Mutating a minibinder against a bacterial Appr-1-p processing domain protein

Our target is a bacterial Appr-1-p processing domain protein, or possibly one domain of it: MPQTIAERFQIIQGDITQLQVEAIVNAANNELRPGGGVCGAIFAAAGYEQLKTACEQIGYCPTGEAVITSGFDLPVDWIIHTVGPIYQGKTEDAELLRQCYRSCMQFAGEERVRSLAFPLISTGSYGYPLREAIAIAVDAINAGLAQYPEIEQVYLVCYSQVDYQTAVQQVNR

We start from this 74-residue minibinder: MLEVTIPRVPADQFREAAAELVREAIARHPDLPPERWRVVRYDVEEEGSSDPADQYLAGRITLRYDPDLPRRRR

In silico complex, binder last:
Amino acid sequence: MPQTIAERFQIIQGDITQLQVEAIVNAANNELRPGGGVCGAIFAAAGYEQLKTACEQIGYCPTGEAVITSGFDLPVDWIIHTVGPIYQGKTEDAELLRQCYRSCMQFAGEERVRSLAFPLISTGSYGYPLREAIAIAVDAINAGLAQYPEIEQVYLVCYSQVDYQTAVQQVNR
Amino acid sequence: MLEVTIPRVPADQFREAAAELVREAIARHPDLPPERWRVVRYDVEEEGSSDPADQYLAGRITLRYDPDLPRRRR
């Protein structure tokens, strides 16, 4: 029996830079500069200067879109960089955030990635309310798994215990 | 979309070689404004030993023409 979408999607607590997956997603800024949080951890673990150079060659990523680089020193083949909205309470914020997940899933499908890990996008300094961001992430990832059957596993990786508990309670009821 | 393959070169020459090949690829489309090409993939493979003199890079860069690309770089 083939795996269900639910079996292909897990929420976990942990450090995304330590996962053994084929691709991870970086919650990036439009200029693709090293940042704090998950972005800073990814730059440090990938080889700061290597990733910084690659991102400088790309130069820019529009909000809602994604770009892709090598994984460099990380135990992954790819880093997919996506830029979520800075939350303003506008209706387009939700669609832009949904588009981030869609764009990343599209790159994963194109590269025939079998395992992919996401952080929560826009929930840090970009201010997206946590429960709304989780709902968008879960919905968009489920849609992407339905569209790309070759993607065998997606992880939503929560760094903090609060984010993790909120996400698990929201999905599991 | 434009695919640019950078052949295996010494690591310290990679950026210049990549930049030259990207410029050549864009120049083959003179009817399209060159500033509207956006890099969407930057894939680099390392080769060689831990000795810096024996380090090589090869790469693949993908560009997408984006007529609506905002001008934010300087």

Every structure here, and every verdict on whether a mutation strengthens, weakens or preserves binding, comes from computation rather than measurement.

We begin with R38M and V44I, both in the binder's second strand. Arg38 rests against the target's Pro62 and forms a salt bridge with its Glu65, while the backbone of Val44 hydrogen-bonds to target Ser70. With these mutations, predicted binding suffers. The mutant cannot be placed reliably on the target, so we keep the starting design. Methionine has no charge to offer Glu65, a plausible cause, though the larger isoleucine may contribute.

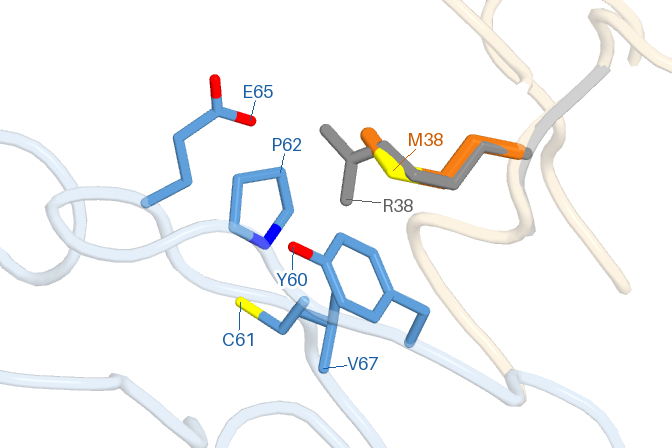
R38M is overlaid on the earlier pose, with the old side chain gray, the new one orange, and target Tyr60, Cys61, Pro62, Glu65 and Val67 blue. Each close-up shows one of several predicted models, with close polar atoms joined by dashes; some don't hold up in repeat predictions, and the text doesn't count them.

Next come A27R and E46Y. Ala27, in the binder's first helix, has no consistent contact with the target, and Glu46, in the second strand, just grazes target Gln50. The binder carrying this pair is predicted to underperform the starting design. Its position on the target is uncertain, and the sparse original contacts do not explain the loss.

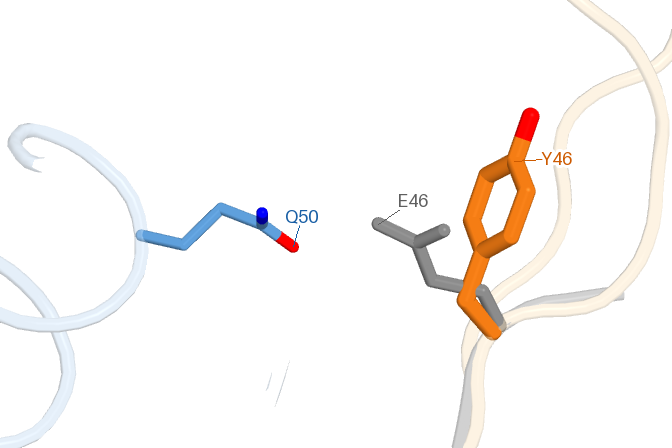
E46Y is overlaid on the earlier pose beside target Gln50.

Now take Y42L. The binder's Tyr42, also in the second strand, lies against Ala54, Gln57 and Ile58 of a target helix, while its backbone hydrogen-bonds to the backbone of target Ile68 and Ser70. Of the two, the starting design and the mutant, the better predicted binder is the starting design. No dependable arrangement emerges for the mutant. Leucine can make the same backbone bonds, so the side chain probably matters, perhaps because it covers the helix less well than tyrosine.

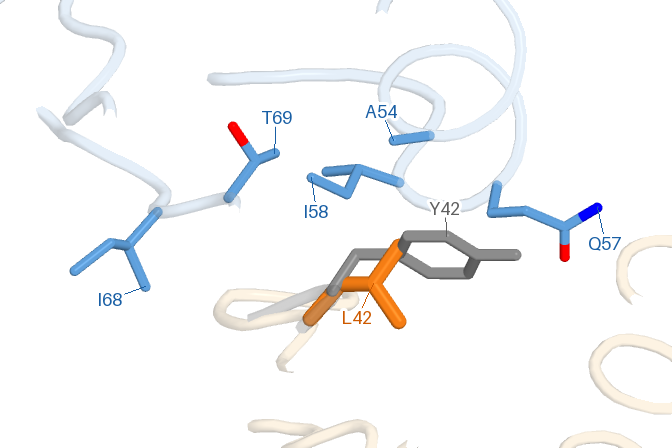
Y42L appears with target Ala54, Gln57, Ile58, Ile68 and Thr69.

Along the same strand, we have V40I and D43E. Binder Val40 shares a backbone hydrogen bond with target Ile68, and binder Asp43 hydrogen-bonds to the target's Ser70 and touches its Trp78. These substitutions enhance predicted affinity, and both carry forward in the best design so far. Ile40 keeps the backbone bond and now reaches target Val67 and Phe107. Glu43 stays against Trp78 without the Ser70 bond, and binder Arg15 gains a hydrogen bond to target Thr53. Isoleucine's extra carbon may fill a hydrophobic gap, but we cannot divide the credit between the mutations.

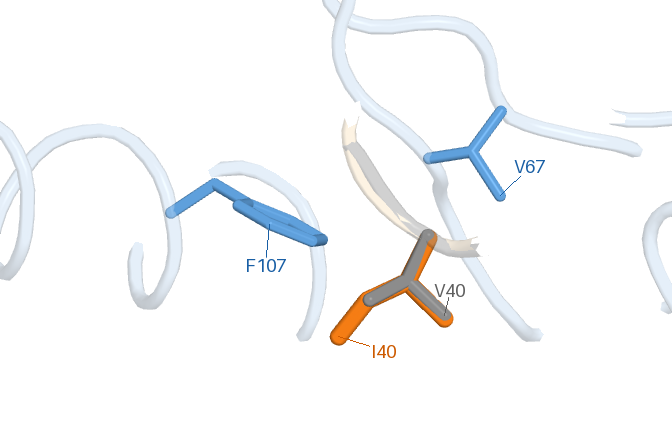
V40I appears with target Val67 and Phe107.

Consider R38N with R41K. Binder Arg38 contacts target Pro62 and Glu65, while Arg41, on the same binder strand, lies along the target's Ile68 and forms a salt bridge with its Glu111. This pair seems to hurt predicted binding badly, leaving no trustworthy picture of the complex. Asparagine gives up the charge, and lysine keeps it with less reach and fewer hydrogen bond donors. Either could be responsible.

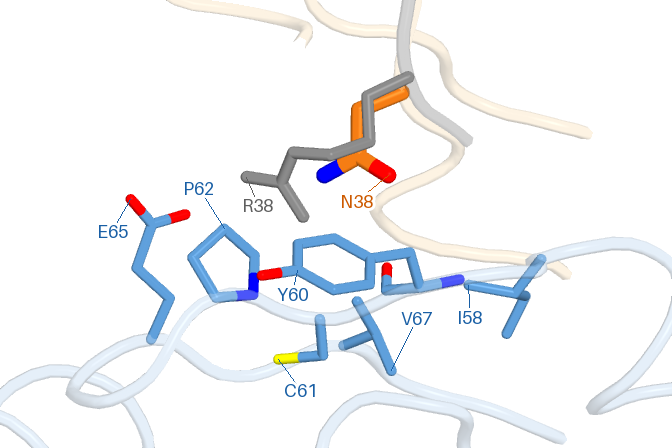
R38N is overlaid on the earlier pose among target Ile58, Tyr60, Cys61, Pro62, Glu65 and Val67.

R38L changes only the binder arginine that meets target Pro62 and Glu65. For this mutant, the prediction is a large loss of affinity, with no settled placement. Leucine could in principle lean on a proline, but it cannot pair with a glutamate. That suggests this position needs arginine's charged tip as well as its hydrocarbon stem.

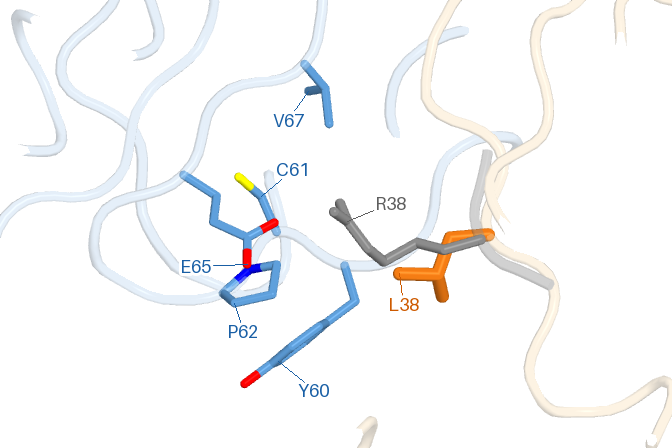
R38L is overlaid on the earlier pose near target Tyr60, Cys61, Pro62, Glu65 and Val67.

R41Y replaces the binder arginine that touches target Ile68 and pairs with target Glu111. Here, computed binding suffers severely. We get no reliable new contacts to inspect. The likely trouble is that a rigid, neutral ring cannot both follow the hydrophobic surface and deliver a positive charge to Glu111.

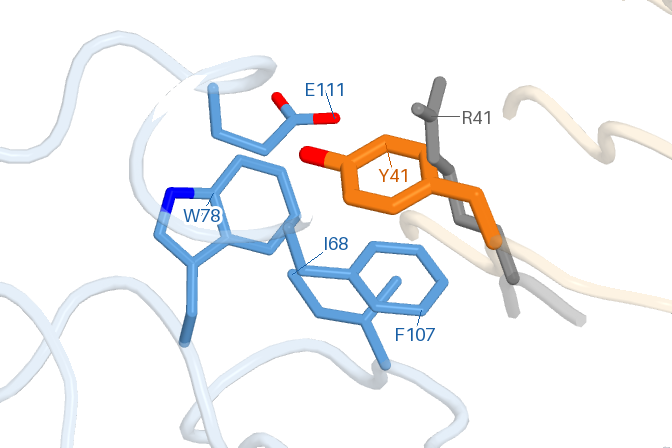
R41Y is overlaid on the earlier pose near target Ile68, Trp78, Phe107 and Glu111.

We turn to I40L. Binder Ile40 nestles against target Val67 and Phe107, its backbone bonded to target Ile68. The binder carrying leucine is expected to fall far short of the best design so far, and how it would dock is unclear. These side chains are isomers, so shape is the likely issue. Isoleucine branches next to the backbone, which favors strands, whereas leucine puts its bulk farther out.

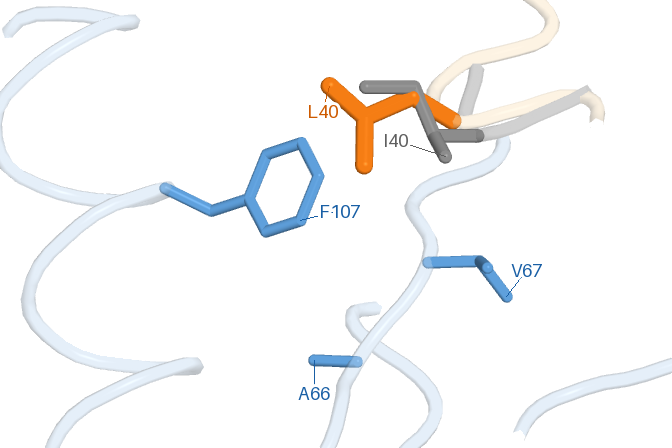
I40L is overlaid on the earlier pose near target Ala66, Val67 and Phe107.

Another mutant combines I40F and V44L. Binder Ile40 contacts target Val67, Ile68 and Phe107, and binder Val44 now touches target Phe72 while bonding through its backbone to target Ser70. Between this mutant and the best design so far, the prediction favors the latter by a wide margin. The mutant finds no convincing fit. Phenylalanine may crowd the site, and both mutations remove strand-favoring branching, but their effects cannot be separated.

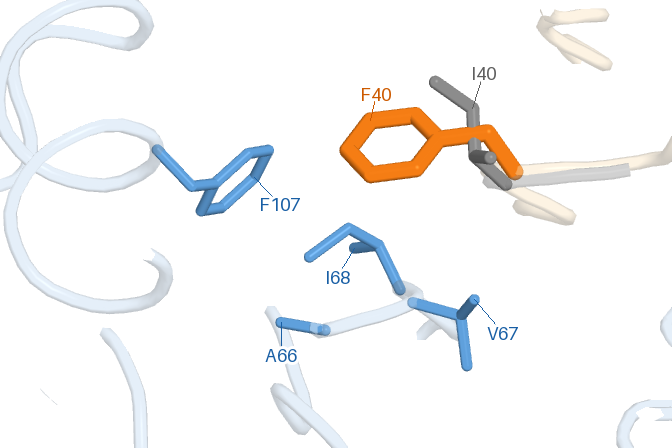
I40F appears with target Ala66, Val67, Ile68 and Phe107.

Now we have E46K and R73A. Binder Glu46 only brushes target Gln50, and Arg73, in a binder loop, makes no lasting contact. These substitutions enhance modelled affinity, and we keep both. Lys46 hydrogen-bonds to Gln50 and forms a salt bridge with target Asp73, while binder Ala73 has no regular partner either. Reversing the charge near an aspartate is the more obvious explanation, although E46K is not tested alone.

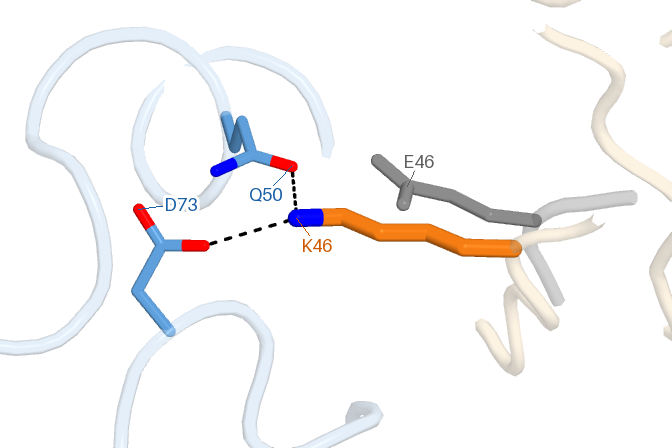
E46K appears with target Gln50 and Asp73.

K46L then exchanges that binder lysine, the partner of target Gln50 and Asp73, for leucine. By the computation, this seems to hurt binding greatly, and the binder's placement becomes doubtful. A leucine side chain can form neither the hydrogen bond nor the salt bridge, which supports the idea that those polar contacts matter.

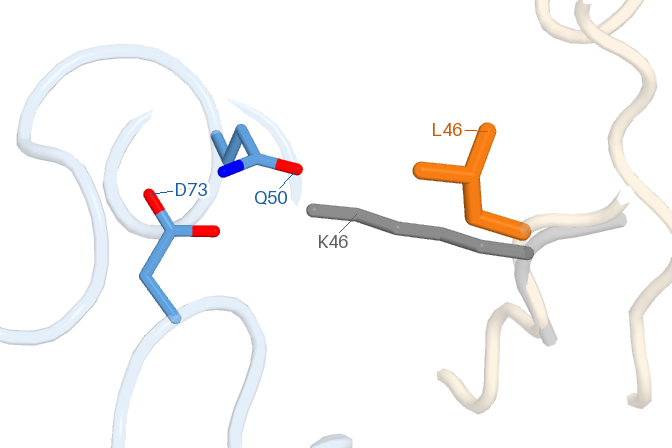
K46L appears with target Gln50 and Asp73.

Next are Y42F and K46T. Binder Tyr42 covers target Ala54, Gln57 and Ile58, with backbone bonds to target Ile68 and Ser70, and binder Lys46 engages target Gln50 and Asp73. The result is a steep predicted loss of affinity, without a well-defined complex. Threonine is neutral and short, so the missing salt bridge could suffice to explain it. We cannot tell what removing the tyrosine hydroxyl costs.

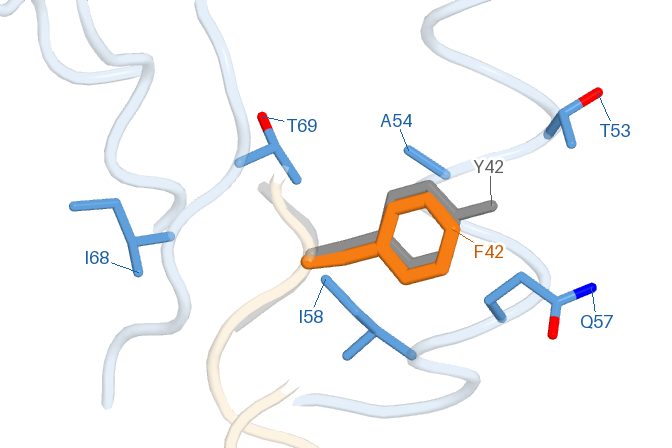
Y42F appears with target Thr53, Ala54, Gln57, Ile58, Ile68 and Thr69.

I40V and R41M change neighboring binder residues. At this stage Ile40 touches target Val67 and bonds to the backbone of target Ile68, while Arg41 spans the target's Ile68 and Glu111. With this pair, predicted binding suffers heavily, and no clear binding geometry survives. Valine trims the hydrophobic surface and methionine removes the charge, so either or both may be at fault.

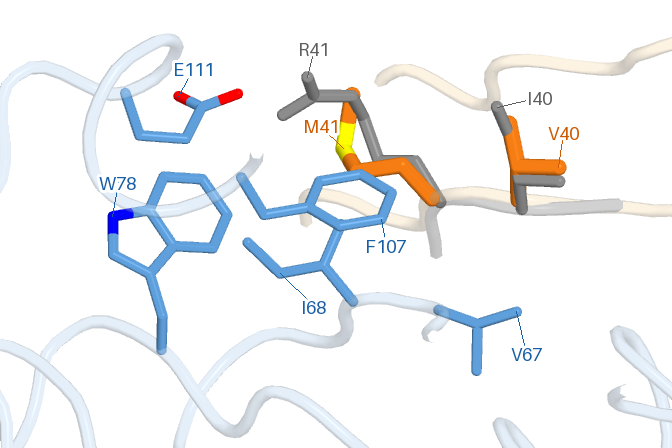
I40V and R41M are overlaid on the earlier pose near target Val67, Ile68, Trp78, Phe107 and Glu111.

R38L now comes paired with L69E. Binder Arg38 meets target Pro62 and Glu65, and Leu69, in a binder loop, skims target Tyr60. The binder carrying both is predicted to perform far below the best design so far. Its contacts cannot be assigned with confidence. Since R38L alone was very costly, losing the arginine is probably explanation enough, and we learn little about L69E.

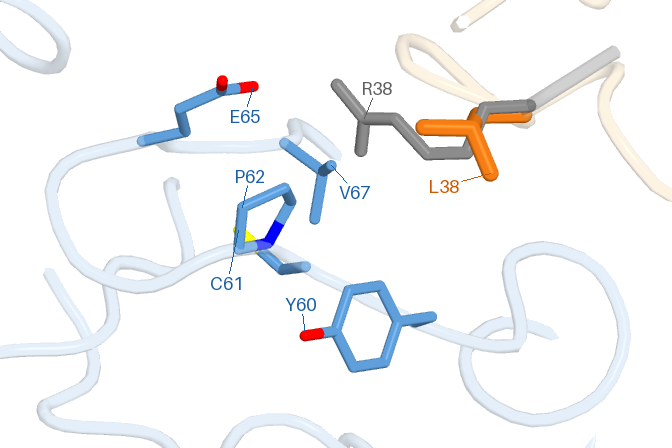
R38L is overlaid on the earlier pose beside target Tyr60, Cys61, Pro62, Glu65 and Val67.

Take V39I, in the binder's second strand, where Val39 sits against target Ile58. Of the two, the best design so far and the mutant, the better predicted binder is the mutant, so we carry it forward. Ile39 still touches Ile58, and target Gln57 gains a hydrogen bond with binder Tyr42 and a backbone hydrogen bond with binder Arg15. The extra carbon may settle the binder more snugly against the target helix while preserving the branching that suits a strand.

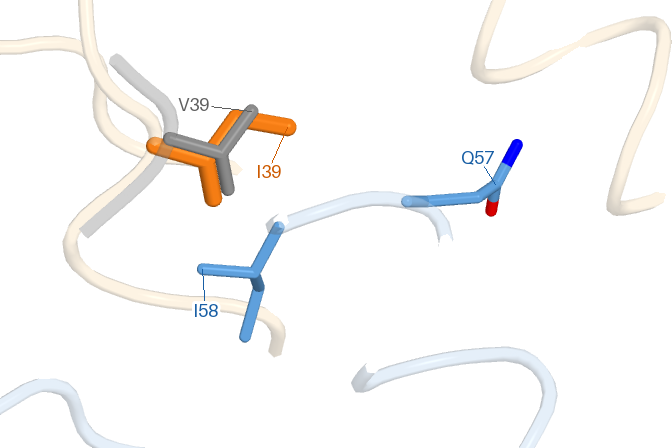
V39I appears with target Gln57 and Ile58.

We move to A18L and E43D. Ala18, in the binder's first helix, makes glancing contact with target Gln57, and binder Glu43 leans on target Trp78. These substitutions reduce predicted affinity, and neither is kept. Leu18 presses against Gln57, Asp43 stays on Trp78, and binder Tyr42 gains contact with target Phe72. However, both recently gained hydrogen bonds to Gln57 disappear, and binder Arg15 no longer rests on target Thr53. Leucine's bulk may disturb that polar network, though the shorter aspartate could also contribute.

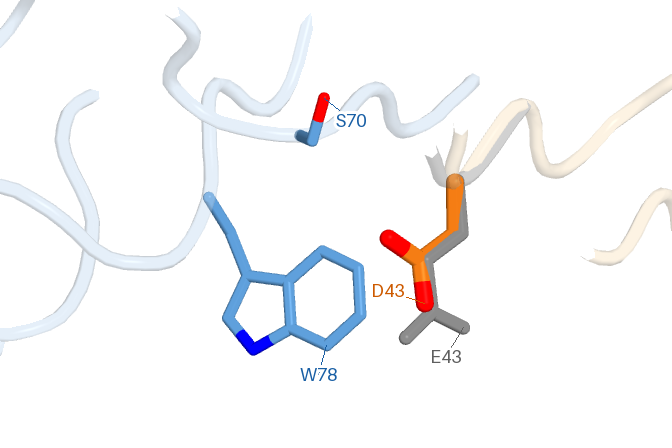
E43D appears with target Ser70 and Trp78.

Now consider R15E and R64L. Arg15, in the binder's first helix, lies against target Thr53 and Gln57, with a backbone hydrogen bond to the latter and a salt bridge to target Glu56. Arg64, in the binder's third strand, pairs with target Glu65. Together the mutations seem to hurt predicted binding, so we leave them behind. Glu15 manages a hydrogen bond to Gln57, Leu64 has no stable contact, and binder Tyr42 loses its hydrogen bond to Gln57. Binder Arg60 gains a salt bridge with target Glu111, and binder Asp66 no longer sits near the like charge of Glu65. Apparently these compensations do not make up for removing both arginines from an acidic surface.

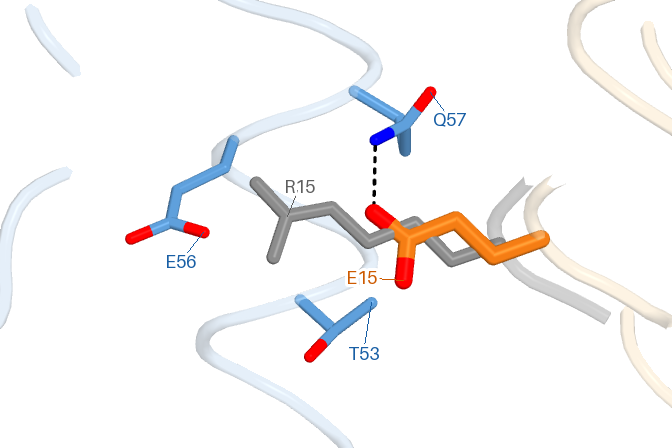
R15E appears with target Thr53, Glu56 and Gln57.

The best design overall carries V39I, V40I, D43E, E46K and R73A. It has a confidently modelled interface and is predicted to bind far better than the starting design. Here is its sequence: MLEVTIPRVPADQFREAAAELVREAIARHPDLPPERWRIIRYEVEKEGSSDPADQYLAGRITLRYDPDLPRRAR

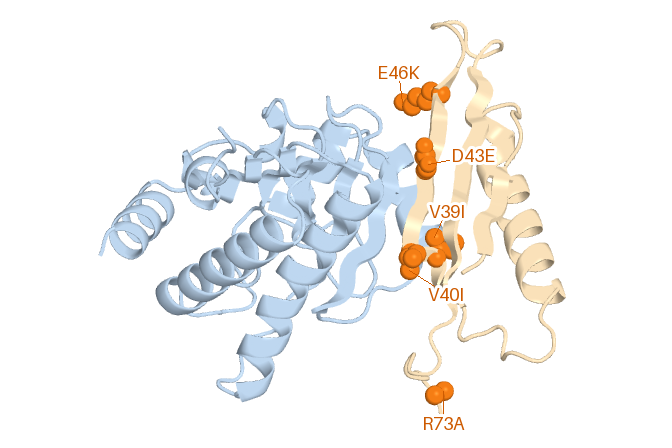
The whole final complex has the target in pale blue, the binder in pale orange, and side chains that differ from the start as orange spheres.

So what does this target want? The predictions favor a binder strand that pairs with the target's backbone at Ile68 and Ser70, through binder positions 40 and 42. They favor isoleucine at 39 against target Ile58, isoleucine at 40 near target Phe107, and tyrosine at 42 across the target helix. Binder Glu43 and Val44 cover target Trp78 and Phe72, though neither position is tested alone.

Around that core, the predictions favor long, positively charged side chains facing the target's acids. Binder Arg38 and Arg64 meet target Glu65, binder Arg41 meets target Glu111, binder Lys46 meets target Asp73, and binder Arg15 meets target Glu56. The evidence is most direct at positions 38, 41 and 46, where single mutations to neutral residues each bring a large predicted loss. The predictions argue against trading those charges for hydrophobic bulk, and against leucine at 40 or 42, where the particular side chain seems to count for more than hydrophobicity alone.